Antibody Fv design against dUTP diphosphatase

Target, dUTP diphosphatase: MQLHEEAQLPKEATAGSVGLDLSSISSVEVLPNRIVPTAYMVHTGIALEIPKGYHGKVFLRSSTGAKTKLRLANGTGIIDSDYRGELLLLVENIGQYSEYISKGQRIAQLILEKNEAFKISVVNKLSDTERGTAGIGSTGN

Starting Fv, numbered sequentially along each chain: VH: EVQLVESGGGLVQPGKSLKLSCEASGFTLSDYFMHWVRQAPGRGLESVAYIDSSGSDTKYADAVKGRFTVSRDNAKNLLFLQMNILKSEDTAMYYCARLDHGKLYWGQGTMVTVSS VL: DIQMTQSPSSLPASLGDRVTINCQASQDLSYYLNWYQQKPGKAPKLLIYYVNQLEDGVPSRFSGSGSGRDSSFTISSLESEDIGSYYCQQSKNHLRTFGPGTKLEIK

Structure prediction before any mutation:
């Protein structure tokens, strides 16, 4: 649903891509976090009805991450199927200087994923595997 | 080397039109928001117009709304200011300016004189 | 448009003086305020950005401060090369607006 006359409807970034581009409806200057320590809310001017059994994921476009110091403040946005509001992009600037978003600029993309049901069991000991505790996860960094 | 070179100024009669150009070199114009700023002789700085990097968003000072139009040709690294219905009050040095890191970086300017 | 004022409009001062120029805006600017220096016949030169950040290559005798609608610019010890006009400039709106300027002169 287009909420603003200048909103751009989502479309595929490239042929064969799974993501749909999300664009800003306005031009903005995003100050560095060191100056303004709160995220900037970028308006897309669109709202979606996501089918039951699915959810949306919002990622920063790789070109935005590579060419700018802009990041999504929440990392990955999760859009539940009952959300009817405007899709908002929470951006922050991790650089030393301003970053700029032009009106109509594509900065993020949306992917739909199917929900998976699961049950959680509380145990005292985890089963053994060949990998064991080896890996980057809880032992990394 | 980063350069902004304004051109197209000159002497013009009131009510006439003039088109200013700004040629960018040493950087990709399409990456930047751009501004036109003017300064009448012996006077302070006055913003004239703003245009975003794609050309899809523009703003104008009240004194020039409806008479001036800012535009850009990113493929040719050119910025323009179309000035219609010129008045003596429009007499000024006109600068194009690149917005970079929250700062304006200025060209050398082109002089516009509106006189009968 | 955000209206900007400056005081004083003209400031005669002696070498070595501490000089302060004030700037007021018609609305809250947060950190969106810059200070420029202009010498006769030259393009303006940025001195201070984001209220209080010193541009690279600008001497440390220059400083800025402010909150809300009110900002100030200070030269801690005036030198002869500091003569010229000084402008505050809001950067909150896309259309940037300037204060009317302060002419700094040796008396």
């Amino acid at each position: 649903m287009q909420l603003h006359e200048e909103a751009q409807l989502p479309k595929e970034a490239t042929a064969g891509s799974v993501g749909l581009d999300l664009s800003s409806i306005s031009s903005v200057e995003v100050l560095p976090n060191r100056i303004v320590p709160t995220a900037y809310m970028v308006h897309t001017g669109i709202a979606l009805e996501i089918p039951k059994g699915y959810h949306g994921k919002v990622f920063l476009r790789s070109s935005t991450g590579a060419k700018t110091k802009l990041r999504l403040a929440n990392g990955t946005g999760i859009i539940d199927s009952d959300y009817r509001g405007e899709l908002l992009l929470l951006v922050e600037n991790i650089g030393q200087y301003s970053e700029y978003i032009s009106k109509g600029q594509r900065i993020a993309q949306l992917i739909l994923e199917k929900n998976e049901a699961f049950k959680i069991s509380v145990v005292n000991k985890l089963s053994d595997t060949e990998r064991g505790t080896a890996g980057i996860g809880s032992t990394g960094n | 080397e980063v350069q902004l070179v304004e051109s197209g100024g000159g002497l013009v009669q009131p009510g006439k039109s003039l088109k200013l150009s700004c040629e960018a070199s040493g950087f990709t114009l399409s990456d930047y928001f751009m501004h036109w700023v003017r300064q009448a002789p012996g006077r302070g700085l006055e913003s004239v117009a703003y245009i975003d990097s794609s050309g899809s968003d523009t703003k104008y000072a009240d004194a020039v709304k409806g008479r001036f139009t800012v535009s850009r040709d990113n493929a040719k690294n050119l910025l323009f200011l179309q000035m219609n219905i010129l008045k003596s009050e429009d007499t000024a040095m006109y600068y194009c300016a690149r917005l970079d890191h929250g700062k304006l970086y200025w060209g050398q300017g082109t002089m516009v004189t509106v006189s009968s | 448009d955000i209206q900007m004022t400056q005081s004083p409009s003209s400031l005669p001062a002696s070498l070595g003086d501490r000089v302060t120029i004030n700037c007021q805006a018609s609305q809250d600017l947060s950190y969106y305020l810059n200070w420029y220096q202009q010498k006769p016949g030259k393009a303006p030169k940025l001195l201070i950005y984001y209220v209080n950040q010193l541009e690279d290559g600008v001497p440390s005798r220059f400083s800025g401060s402010g909150s809300g609608r009110d900002s100030s610019f200070t030269i801690s010890s005036l030198e002869s090369e500091d003569i010229g006009s000084y402008y505050c400039q809001q950067s909150k709106n896309h259309l940037r607006t300037f204060g009317p300027g302060t002419k700094l002169e040796i008396k």

All structures were modelled and all binding outcomes predicted, not measured.

Round 1 combined heavy-chain S53V with light-chain Q53Y. The serine had hydrogen-bonded to target S102, while the glutamine bonded to target R34 and rested against I35. The modelled interaction became far weaker. No reliable pose emerged, so the loss of polar bonds was only a possible explanation.

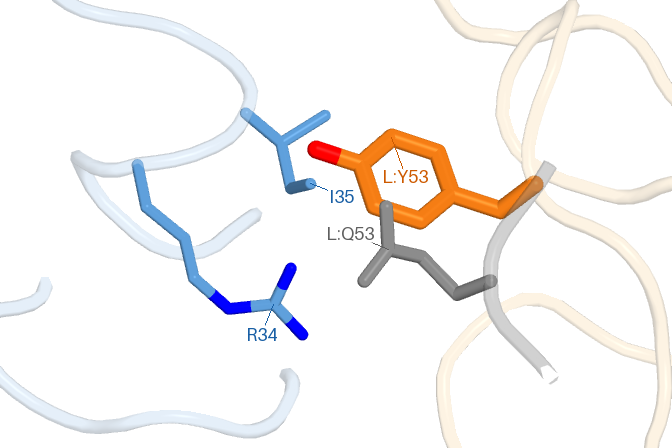
Light-chain Q53Y near target R34 and I35, with the old side chain gray, the new one orange and target residues blue. These views use one predicted model apiece and draw its polar contacts as dashes; the text goes by what most predictions agree on, which may be fewer bonds.

Round 2 tried heavy-chain S53K and light-chain H94N, replacing that same serine and a histidine that touched target V28 and bonded to the S27 backbone. Superior by the score, this design became the baseline. The lysine lay against target Y100, bonded to its backbone and held S102 through its own backbone, while the asparagine kept the S27 bond. The lysine's longer reach may have helped, though neither substitution was tested alone.

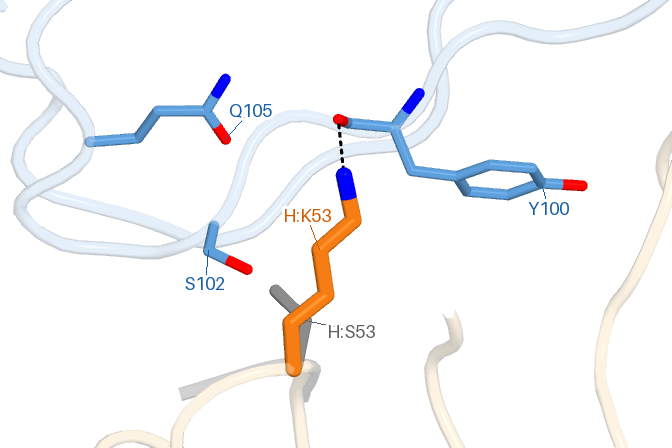
Heavy-chain S53K with target Y100, S102 and Q105.

Round 3 made light-chain Y32M and Y49L. The first tyrosine had touched target E29 and L31 and bonded to the E29 backbone; the second, in the framework, touched target Y97. The modelled interaction strengthened, and both substitutions entered the baseline. The new residues kept those neighbours but lost the backbone bond. Heavy-chain D52 and K53 gained bonds to the target's K103 backbone and Q105 respectively, so the benefit may have been indirect.

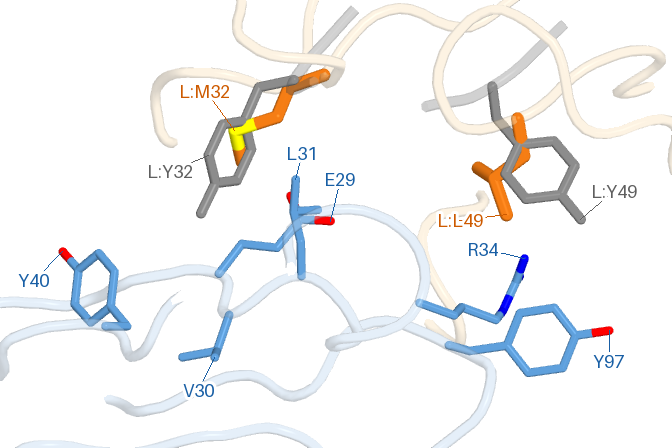
Light-chain Y32M and Y49L with target E29, L31 and Y97.

Round 4 paired heavy-chain D52N with light-chain S91R. The aspartate had bonded to target S27 and the K103 backbone, whereas the serine only grazed target E29. The pair was inferior by the score. Asparagine bonded to target S27 and S102 but lost K103, and arginine formed a salt bridge with target E29 and a bond to S98. Accommodating a bulky, charged residue perhaps cost more than these bonds returned.

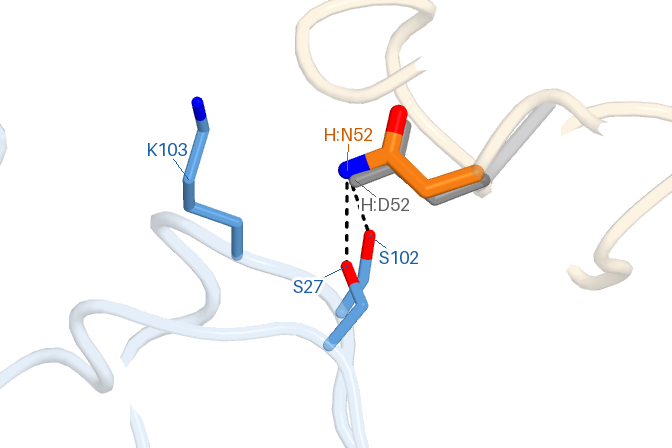
Heavy-chain D52N with target S27, S102 and K103.

Round 5 introduced heavy-chain K53I and light-chain M32Y. The lysine had engaged target Y100, S102 and Q105, and the methionine target E29 and L31. The score was essentially unchanged, and the baseline stayed. Isoleucine touched only S102, while tyrosine restored the E29 backbone bond, so a loss and a gain may have cancelled.

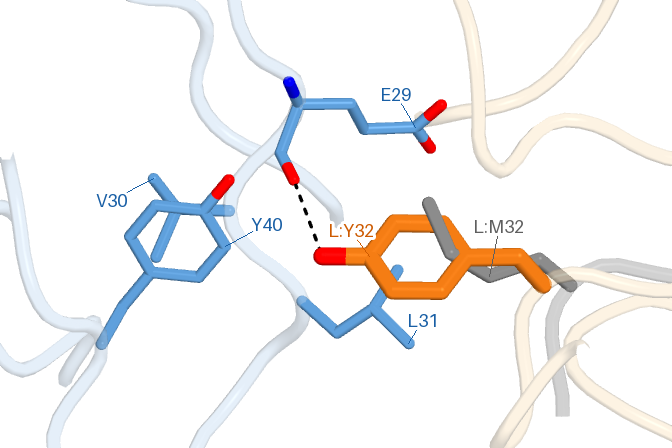
Light-chain M32Y with target E29 and L31.

Round 6 tested heavy-chain S56F and light-chain Y50Q. The serine had bonded to the target K103 backbone; the tyrosine covered target L31, P32 and I35 and bonded to S98 at both side chain and backbone. The modelled interaction weakened. Phenylalanine merely leaned on K103, and glutamine kept only L31 and the S98 side-chain bond, probably covering the hydrophobic patch less well than a ring.

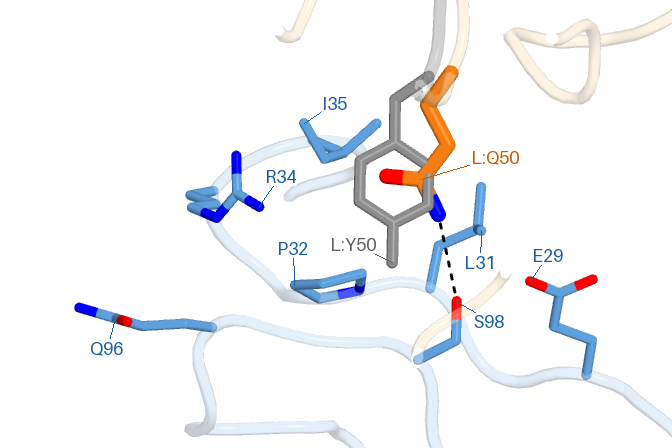
Light-chain Y50Q with target L31, P32, I35 and S98.

Round 7 joined heavy-chain F33W to light-chain M32L. The phenylalanine had nestled among target S27, Y100, I101 and S102, with the methionine against target E29 and L31. By the score, the result was far inferior. Tryptophan reached target V28 and bonded to S102 but left I101, and leucine lost E29. The larger ring or the branched leucine may have fitted poorly.

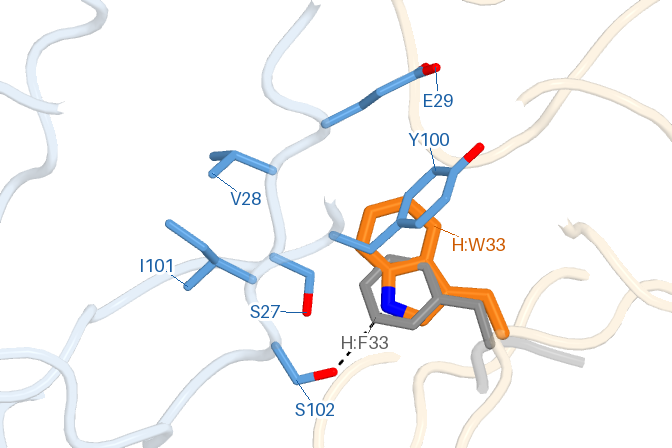
Heavy-chain F33W with target S27, V28, Y100 and S102.

Round 8 made light-chain Y50I and Q53Y in CDR-L2, where the old residues had covered target L31, P32 and I35 and bonded to S98 and R34. A weaker modelled interaction followed. The pose shifted, with isoleucine on target L31 and V36 and tyrosine on I35. Neither formed a hydrogen bond, suggesting that the lost bonds had helped position the loop.

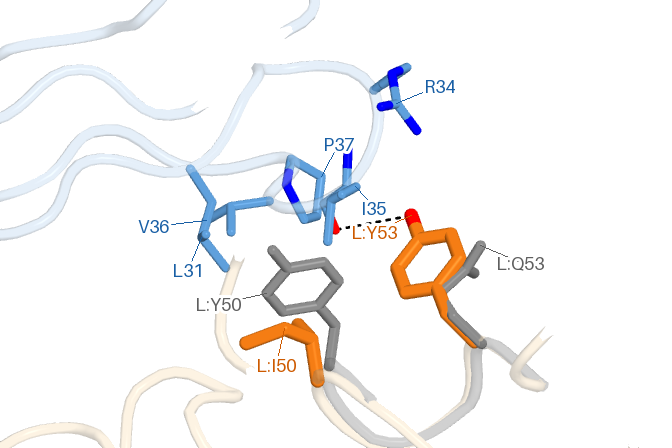
Light-chain Y50I and Q53Y with target L31, R34, I35 and V36, the old binder overlaid on the new pose.

Round 9 brought light-chain Y31H and N94Y. The tyrosine had rested on target I35 and V36, and the asparagine bonded to the target S27 backbone. The modelled interaction grew much weaker. Histidine lost V36, and although the new tyrosine added a target V28 backbone bond, heavy-chain bonds to target Q105 and K103 disappeared. Reduced hydrophobic cover or disturbed heavy-chain seating could have been responsible.

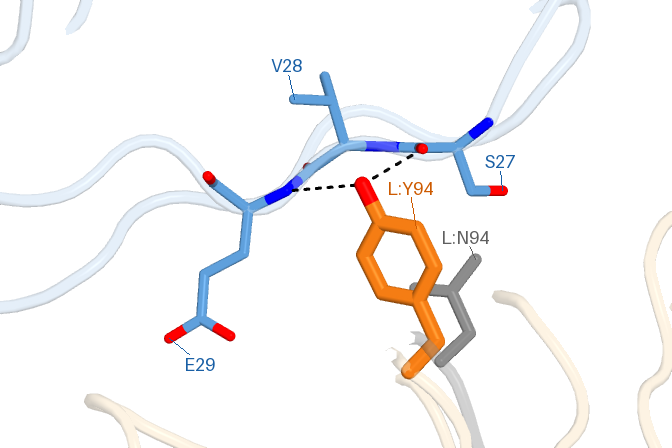
Light-chain N94Y with target S27, V28 and E29.

Round 10 combined heavy-chain D57E with light-chain L49S. The aspartate had touched target S27 and K103, and the leucine target Y97. This variant proved greatly inferior by the score. Glutamate added an S27 backbone bond, but serine no longer reached Y97, and heavy-chain F33 lost target I101 and S102. The lost packing plausibly outweighed the polar gain.

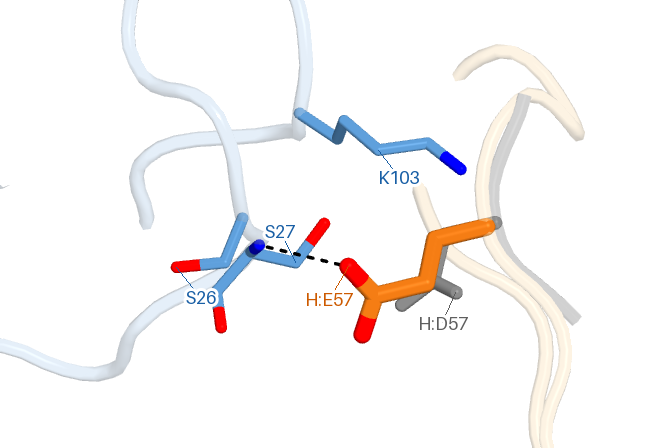
Heavy-chain D57E with target S26, S27 and K103.

Round 11 altered CDR-H3 with heavy-chain L99I and D100N. The leucine had lain against target Y100, while the aspartate had no lasting target contact. The modelled interaction weakened sharply. Isoleucine lost Y100, asparagine only brushed it, and CDR-H2 lost bonds to target K103. Altered branching or the removed charge may have reshaped CDR-H3.

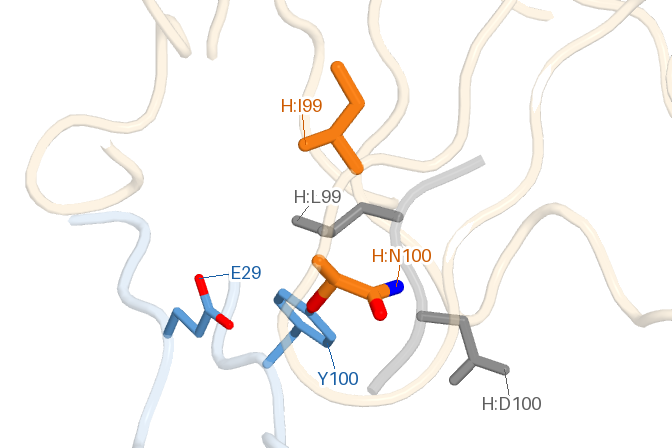
Heavy-chain L99I and D100N with target E29 and Y100, the old binder overlaid on the new pose.

Round 12 tried heavy-chain D52S and K103E. The aspartate had engaged target S27, S102 and K103; the binder's lysine had no consistent target partner. The design was far inferior by the score. Serine only skimmed S27 and S102, and glutamate stayed off the target. The shorter side chain likely cost useful bonds, though the charge reversal could also have acted indirectly.

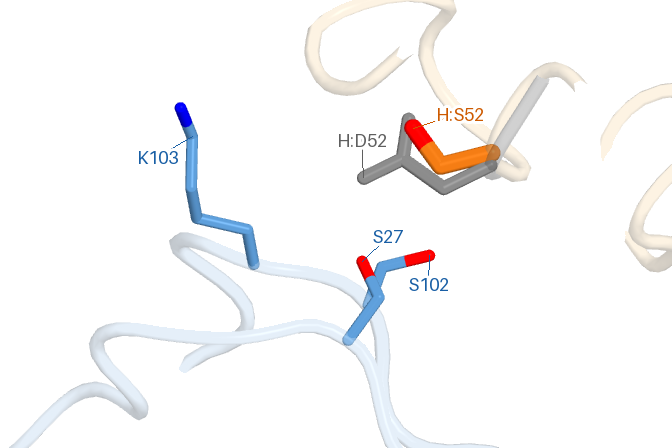
Heavy-chain D52S with target S27, S102 and K103.

Round 13 paired heavy-chain K53F with light-chain M32Y, replacing the lysine on target Y100, S102 and Q105 and the methionine on target E29 and L31. The modelled interaction got stronger, making this the baseline. Phenylalanine lay against Y100 and S102 and kept its backbone bond to S102, while tyrosine regained the E29 backbone bond. Round 5 differed only in having isoleucine at heavy-chain 53, so phenylalanine was the preferable residue there, probably because it reached Y100.

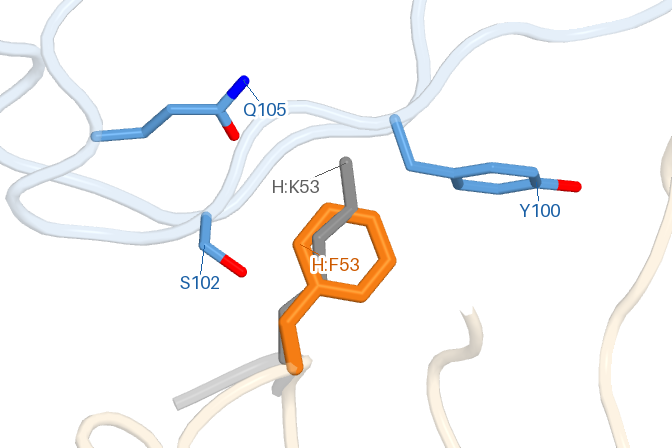
Heavy-chain K53F with target Y100, S102 and Q105.

Round 14 introduced heavy-chain Y50D and light-chain Y50R. The heavy-chain tyrosine had bonded to target S27, and the light-chain one engaged target L31, P32, I35 and S98. The modelled interaction was far weaker. Aspartate made no stable contact, arginine kept only L31 and a bond to S98, and heavy-chain K59 came close to the similarly charged target K103. Lost aromatic packing, lost bonds and repulsion may all have contributed.

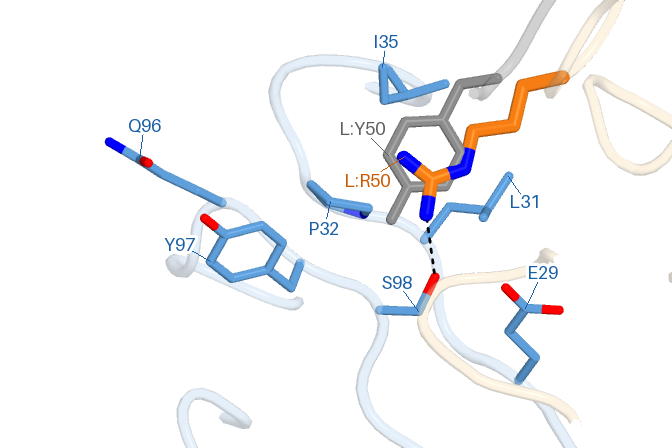
Light-chain Y50R with target L31, P32, I35 and S98.

The best design came from round 13 and carried heavy-chain S53F with light-chain Y49L and H94N. It was far superior to the start by the score, with a confidently predicted interface.

Final Fv: VH: EVQLVESGGGLVQPGKSLKLSCEASGFTLSDYFMHWVRQAPGRGLESVAYIDFSGSDTKYADAVKGRFTVSRDNAKNLLFLQMNILKSEDTAMYYCARLDHGKLYWGQGTMVTVSS VL: DIQMTQSPSSLPASLGDRVTINCQASQDLSYYLNWYQQKPGKAPKLLILYVNQLEDGVPSRFSGSGSGRDSSFTISSLESEDIGSYYCQQSKNNLRTFGPGTKLEIK

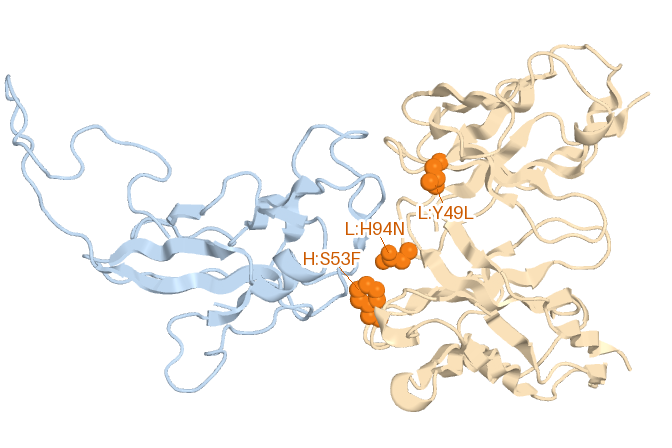
The final complex, with the target pale blue, the binder pale orange and side chains that differ from the start as orange spheres.

On the heavy chain, the predictions favored F33, F53 and L99 packed around target Y100, with Y50, D52 and S56 supplying hydrogen bonds to target S27 or K103. On the light chain, they favored tyrosines at 31, 32 and 50 across the target's L31, P32, I35 and V36 patch, leucine at 49 against target Y97, and a compact polar residue at 94. Light-chain Q53 kept its bond to target R34, and light-chain R96, never varied, its salt bridge to target E29.

The predictions disfavored designs that replaced the light-chain Y31 or Y50 rings, shrank light-chain 49 to serine, put larger rings at heavy-chain 33 or light-chain 94, or changed heavy-chain D52 or L99. These substitutions came in pairs, leaving individual blame uncertain, but extra polar bonds seldom appeared to make up for lost packing.